Target, a gamma-butyrobetaine hydroxylase-like N-terminal domain-containing protein from a Rickettsiales bacterium: MKTPIPKRIKLVKDKDKVLFEYDNGNYLVLSSTYLRFKSPSAENKFNKNKDESFFSKVKLVKIEKVGNYAIKLVFDDNHSTGIYSWAYITQIGQEYQKTLNP

Starting binder, a 124-residue nanobody: QVQLQESGGGLVQAGGSLRLSCAASGRTSRILTMGWFRQAPGKEREFVAAVNFAEDFPYYADSVKGRFTISRDNAKNTVFLQMNSLKPEDTAVYYCAGGETLIISTRAERWKYWGKGTQVTVSS

Predicted starting complex, target first:
Amino acid sequence: MKTPIPKRIKLVKDKDKVLFEYDNGNYLVLSSTYLRFKSPSAENKFNKNKDESFFSKVKLVKIEKVGNYAIKLVFDDNHSTGIYSWAYITQIGQEYQKTLNP
Amino acid sequence: QVQLQESGGGLVQAGGSLRLSCAASGRTSRILTMGWFRQAPGKEREFVAAVNFAEDFPYYADSVKGRFTISRDNAKNTVFLQMNSLKPEDTAVYYCAGGETLIISTRAERWKYWGKGTQVTVSS
Repeated sequence: MKTPIPKRIKLVKDKDKVLFEYDNGNYLVLSSTYLRFKSPSAENKFNKNKDESFFSKVKLVKIEKVGNYAIKLVFDDNHSTGIYSWAYITQIGQEYQKTLNP
Repeated sequence: QVQLQESGGGLVQAGGSLRLSCAASGRTSRILTMGWFRQAPGKEREFVAAVNFAEDFPYYADSVKGRFTISRDNAKNTVFLQMNSLKPEDTAVYYCAGGETLIISTRAERWKYWGKGTQVTVSS
């Protein structure tokens, strides 16, 4: 099974969500709060004991491409060290769905 | 065991408006997306609009952007499609669809629940 690769990634107007568009006609939306909470940086590992609401006011500043395999998300709380691989985006999308539909 | 029931279809002149409703009943707690597809005679069902219930985020087909608005009620078991500036090419049977995933898909085969459809006819 191949990890889906987004064909387009958009920061929405209010800078509080990222839209991932895929070639197979699928669309995934993740909030800045959730993305910040799930940031895979070493700094953010210390924050794993905090809930998502800790980041409730955090918005995105920009999205940067990292090679052909990932993106870096820059947040308005000065966090910019998270590198989100395509597989990781899929993983955290599935994790979020499980919290809503156990 | 989810039932979807559309209403609000009918005949309208070009430039007019209609509002479609879709009520979900049964085991609705697992529904995370709802949306609308349409099918004109001799064509396959095509995506119109959908909304993700977790982020309350709407997505529209290019052909309807700016003319159609999808919304849902506070109880989260009914969605609406406000159709403005209707054109003859909007004529179709409109189907409500429901899914148990946060992912919105433009592919009809990826949606789990379907209504019986409501006819919308736009005369020139």

The site on the target comprises strand residues K17, L19, E21 and G25 through S31, helix residues G93, Y96, Q97 and L100, and loop residues V12, D23, N24 and N101. The binder's CDR1 lies near the end of the helix, CDR2 mainly covers the strands, and CDR3 reaches both. Numbering is sequential along each chain and follows no antibody scheme.

All structures and binding outcomes here are computed, and none is measured. Each trial makes one substitution in the reference, the best design up to that point.

## Trial 1: E55L

E55L, in CDR2, improves predicted binding. The glutamate lies against target K17 and V29 and hydrogen-bonds to target Y96. Leucine gives up that bond, keeps the other contacts and extends to target L30 and S31, while the backbone of binder E100 gains a hydrogen bond to target Q97. A nonpolar side chain probably suits the surface around V29 better than a carboxylate, which is costly to strip of water. This design becomes the reference.

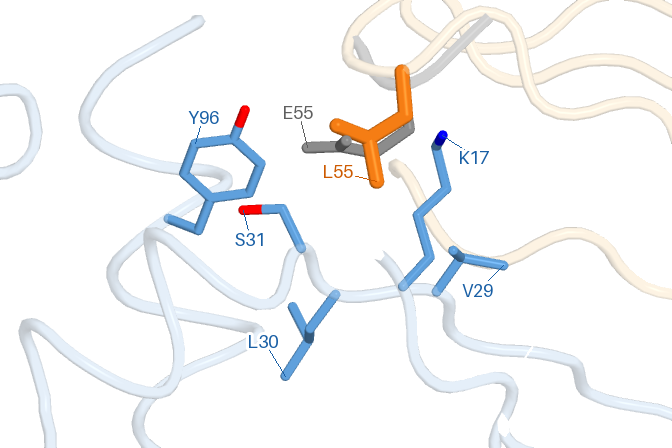
E55L beside target K17, V29, L30, S31 and Y96, with the old side chain gray, the new one orange and target residues blue. Here and below, any dashes link polar atoms that lie close in one sampled model; a bond that most other predictions lack is treated as absent in the text.

## Trial 2: S105N

With S105N in CDR3, computed binding goes down sharply. Like serine, asparagine hydrogen-bonds to target N26, but it also presses against target G25, and binder R110 loses its bond to N26. The larger amide may fit poorly where CDR3 runs along the target strand. The reference stands.

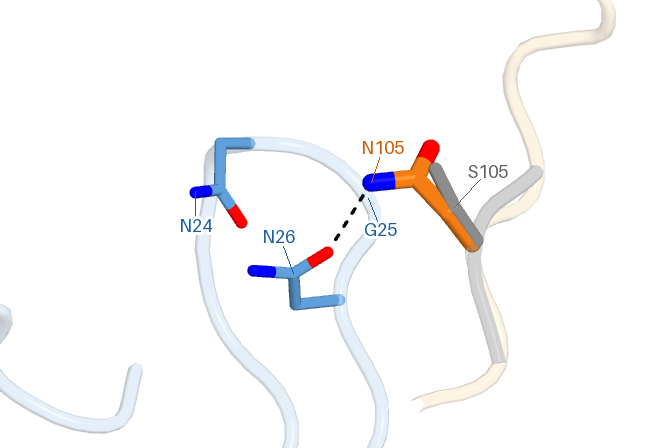
S105N with target N24, G25 and N26.

## Trial 3: L102A

Predicted binding is essentially unchanged by L102A, in CDR3. Alanine keeps the backbone hydrogen bond to target Q97 but loses leucine's side-chain contacts with target Y96, Q97 and L100. Binder R30 and L32 also lose some contact, whereas binder A54 reaches target L100 and binder Y59 reaches target L19. Either these shifts offset one another or the leucine side chain contributes little. The substitution is not kept.

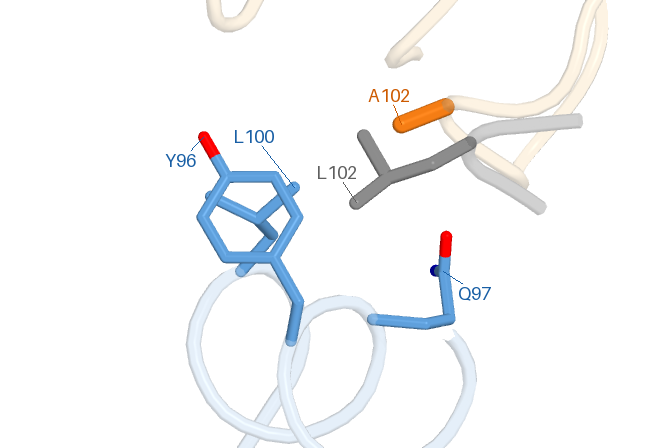
L102A with target Y96, Q97 and L100.

## Trial 4: S29A

S29A, in CDR1, makes no appreciable difference to computed binding. Either side chain only grazes target N101, so the hydroxyl seems to have little role at the interface. The backbone hydrogen bond from binder R30 to target N101 disappears at no evident cost. The reference keeps serine.

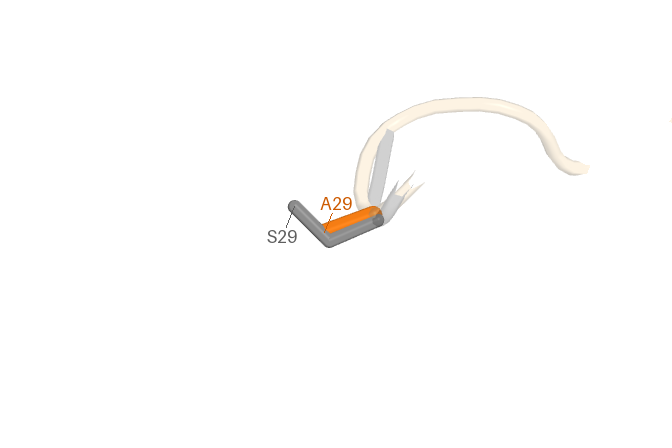
S29A, with no target residue near enough to be drawn.

## Trial 5: F57D

The CDR2 substitution F57D greatly reduces predicted binding. In the reference, the phenyl ring rests on target V12, K17 and V29, a largely hydrophobic patch if the lysine's aliphatic stem is included. The aspartate variant cannot be placed reliably on the target, so its contacts are unknown. A short, charged group is plausibly a poor replacement for the ring, and it is discarded.

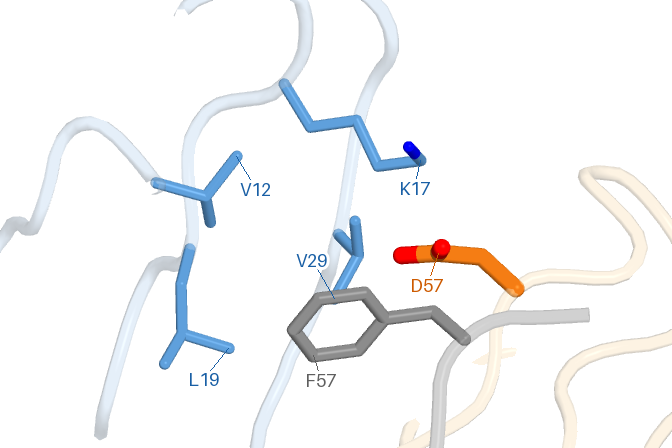
F57D with target V12, K17, L19 and V29.

## Trial 6: A54L

Computed binding goes down steeply with A54L, also in CDR2. Alanine sits against target Y96, and leucine additionally reaches target L100. However, binder L32 loses contact with target L100 and N101, and binder R30 loses its backbone bond to N101. The extra bulk may push CDR1 away from the helix end. Alanine stays.

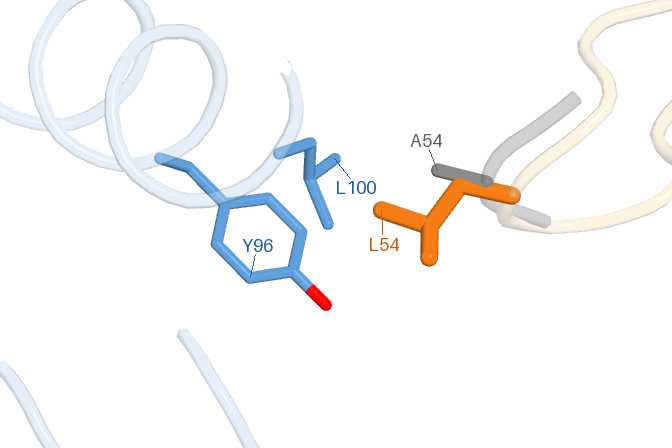
A54L with target Y96 and L100.

## Trial 7: L55V

L55V leaves predicted binding about level. Valine still meets target K17 and V29 but falls short of L30 and S31. Binder I103 gains contact with target L28, and the bond between binder E100 and target Q97 is lost. This suggests that the benefit in trial 1 comes more from replacing glutamate with a nonpolar residue than from leucine's longer reach. Leucine remains in the reference.

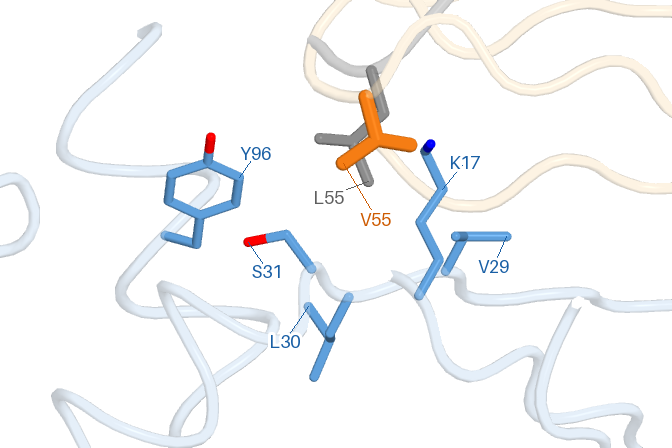
L55V with target K17, V29, L30, S31 and Y96.

## Trial 8: R110I

For R110I, in CDR3, computed binding is much the same. Arginine touches target N24 and hydrogen-bonds to target N26, whereas isoleucine makes no persistent contact. As in trial 7, binder I103 picks up target L28 and binder E100 loses its bond to target Q97. The arginine's polar interactions may be worth little because water can replace them. The reference is unaltered.

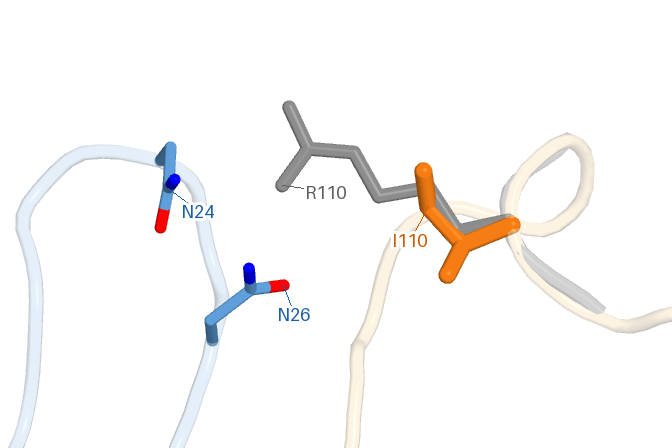
R110I with target N24 and N26.

## Trial 9: S105G

Predicted binding is reduced by S105G. Glycine lacks serine's hydrogen bond to target N26 and only brushes target G25 and N26. In CDR1, binder R30 loses its bond to target N101, and binder L32 separates from target L100 and N101. Together with trial 2, this suggests that the position needs both a small side chain and a hydrogen-bonding group. Serine offers both and is retained.

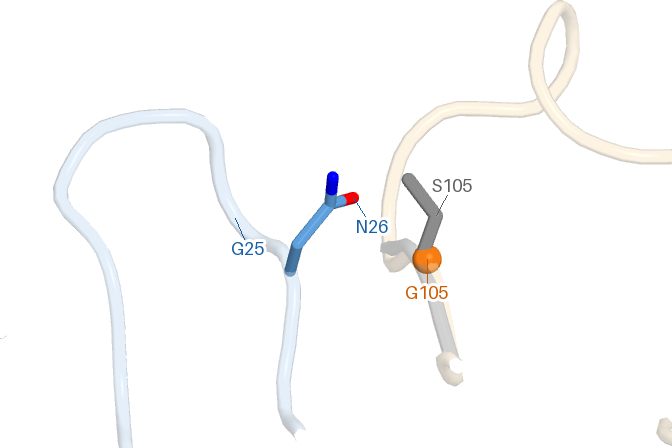
S105G with target G25 and N26.

## Trial 10: F57E

F57E brings a large drop in computed binding. Glutamate stays against target K17 and V29 and forms a salt bridge with K17, but loses the ring's contact with target V12. Binder R30 also loses its bond to target N101, and binder L32 and E100 disengage from target Q97. The charge pair apparently cannot make up for lost hydrophobic coverage, and the variant is dropped.

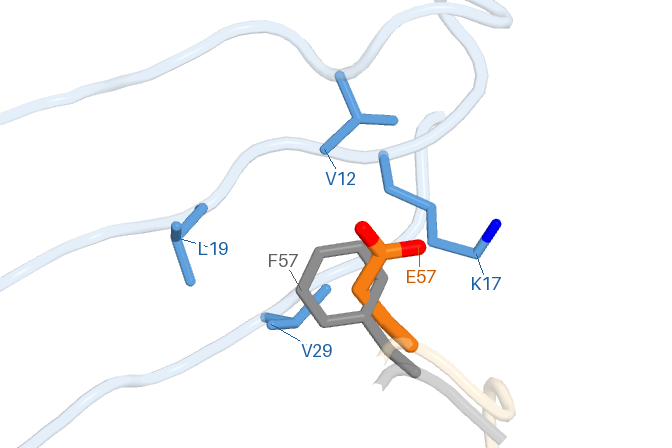
F57E with target V12, K17, L19 and V29.

## Trial 11: F57V

With F57V, predicted binding is greatly reduced. Valine contacts target K17 and V29 but does not reach V12, and binder R110 loses its bond to target N26. Since valine is nonpolar, charge alone is unlikely to explain the losses at this position: the ring's size and flat shape probably matter too. Phenylalanine stays.

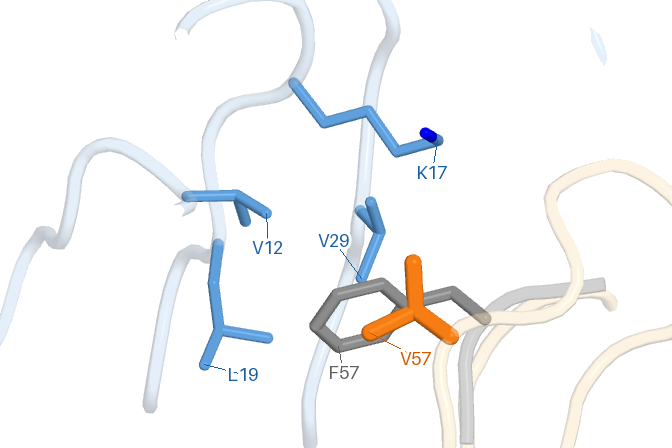
F57V with target V12, K17, L19 and V29.

## Trial 12: F57W

Computed binding goes down markedly with F57W. No dependable binding geometry emerges, so nothing can be compared with phenylalanine's contacts at target V12, K17 and V29. Tryptophan is aromatic, but its fused rings may be too large for the space. All the replacements are consistent with a close fit around phenylalanine, which the reference keeps.

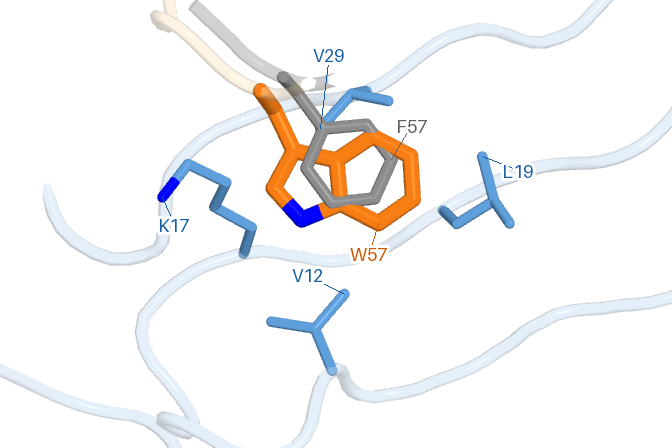
F57W with target V12, K17, L19 and V29.

## Trial 13: R110Q

R110Q has no clear effect on predicted binding. Glutamine does not maintain arginine's contacts with target N24 and N26, while binder R30 gains contact with target N101. Polar and nonpolar replacements are thus both tolerated, supporting a peripheral role for position 110. The substitution is not carried forward.

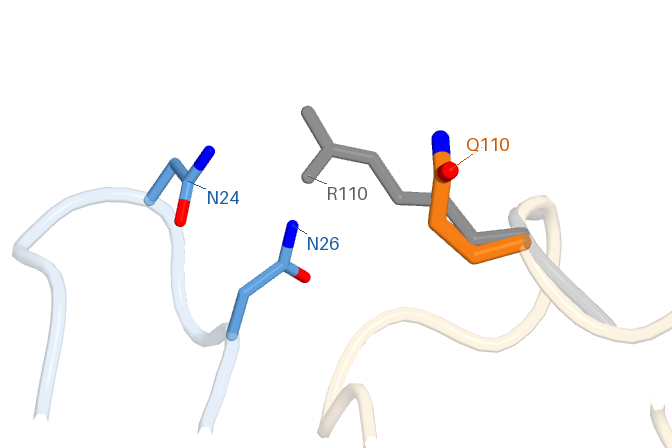
R110Q with target N24 and N26.

## Trial 14: Y59G

After Y59G in CDR2, computed binding goes down by a wide margin. The tyrosine both lies against target Y27 and hydrogen-bonds to it, whereas glycine has no lasting contact. Binder R30 also loses its bond to target N101, and binder L32 and E100 part from target Q97. The tyrosine probably anchors CDR2, although this trial cannot separate the roles of the ring, the hydroxyl and glycine's added flexibility. Tyrosine is retained.

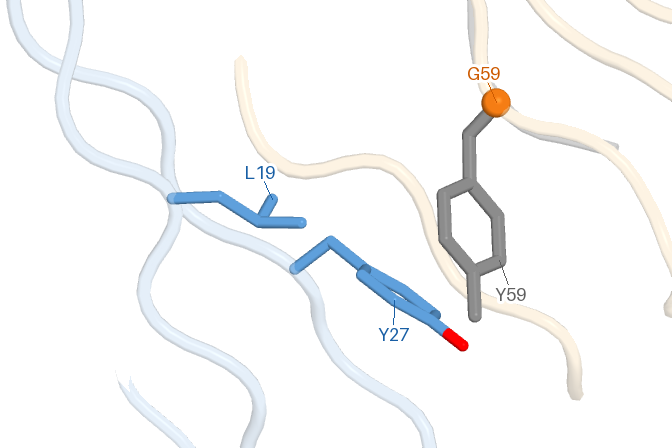
Y59G with target L19 and Y27.

## Trial 15: A54M

Predicted binding is strongly reduced by A54M. Like leucine in trial 6, methionine adds target L100 to alanine's contact with target Y96. Binder L32 again loses target N101, and binder R110 loses its bond to target N26. A flexible chain does no evident good where a branched one also loses, suggesting that room beside the helix is limited. The reference keeps alanine.

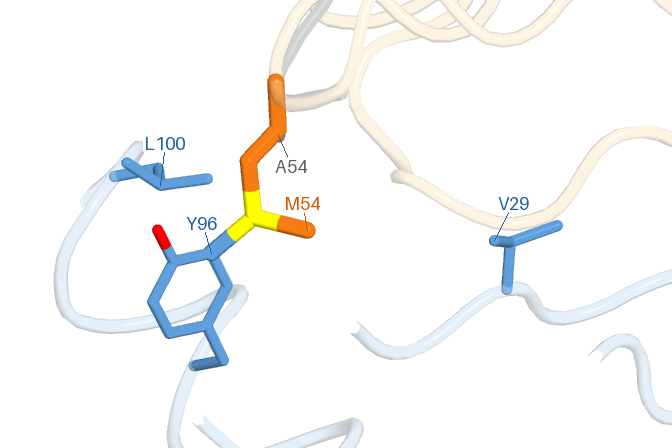
A54M with target V29, Y96 and L100.

## Trial 16: I103M

I103M, in CDR3, reduces predicted binding. Methionine preserves isoleucine's contact with target N26 and adds target Y27, while binder E100 loses its bond to target Q97. These contacts do not readily explain the decline. One possibility is that β-branched isoleucine helps hold the loop extended for backbone pairing between binder I104 and target Y27. Isoleucine stays.

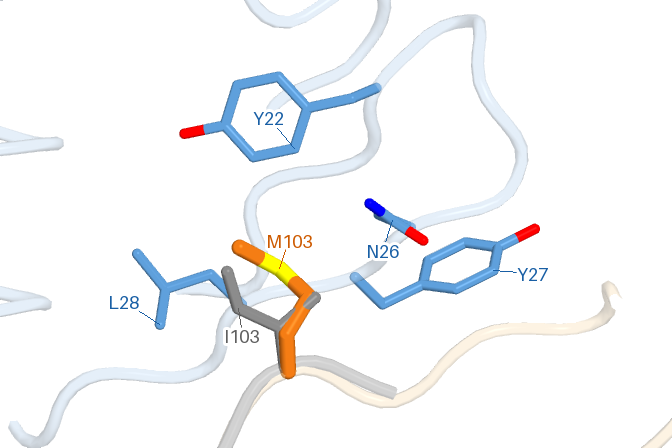
I103M with target Y22, N26, Y27 and L28.

## Trial 17: L102I

With L102I, computed binding goes up. Isoleucine keeps both the contact and the backbone hydrogen bond with target Q97, but exchanges target Y96 and L100 for L28 on the strand. Binder R30 also gains contact with target N101. Since alanine does about as well as leucine here, the gain plausibly comes from a branched shape that reaches L28, not from bulk alone. This design becomes the reference.

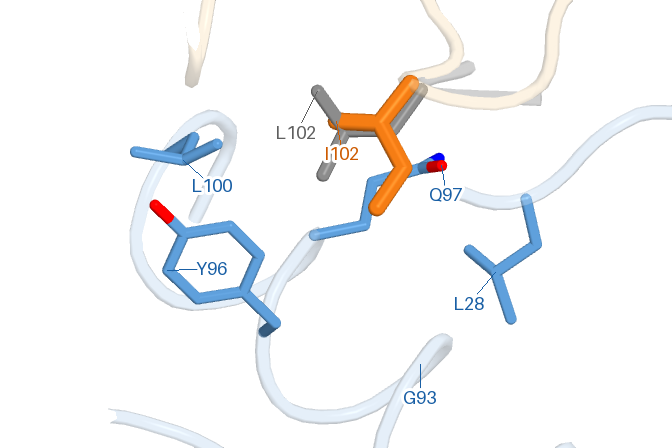
L102I with target L28, G93, Y96, Q97 and L100.

## Final design and requirements of the site

The best design carries E55L and L102I. Its predicted binding is greatly improved over the start, and its interface is modelled with confidence.

Final sequence: QVQLQESGGGLVQAGGSLRLSCAASGRTSRILTMGWFRQAPGKEREFVAAVNFALDFPYYADSVKGRFTISRDNAKNTVFLQMNSLKPEDTAVYYCAGGETIIISTRAERWKYWGKGTQVTVSS

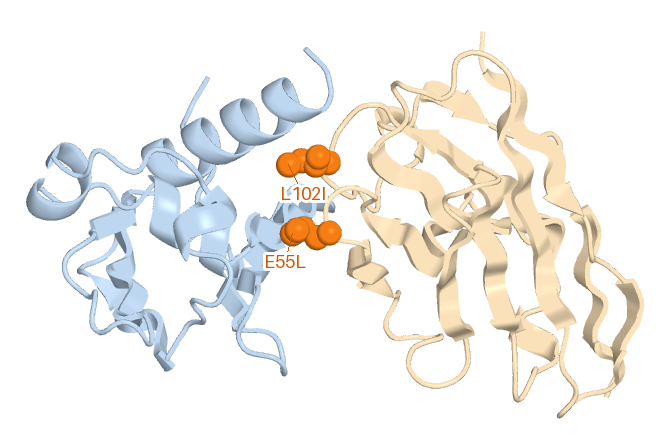
The final complex, with the target pale blue, the binder pale orange and the side chains that differ from the start as orange spheres.

The predictions favor a closely fitted, largely nonpolar CDR2 face. Binder position 57 prefers phenylalanine over target V12, L19 and V29, and position 59 prefers tyrosine to glycine against target Y27. Position 55 suits leucine or valine beside target K17 and V29, while position 54 does best as a small alanine next to target Y96.

In CDR3, they favor isoleucine at 102, between target L28 and Q97, isoleucine at 103, and serine at 105 for its compact hydrogen bond to target N26. The backbones of binder I104 and T106 pair with target Y27 and G25 in both the starting and final models, although neither residue is varied. Binder positions 29 and 110 tolerate the substitutions tried.

The predictions argue against acidic residues at binder positions 55 and 57, extra bulk at 54 and 105, smaller or larger replacements for F57, and glycine at 59 or 105. At this site, an added contact or salt bridge does not by itself improve predicted binding, and the fit of the side chain appears to matter more.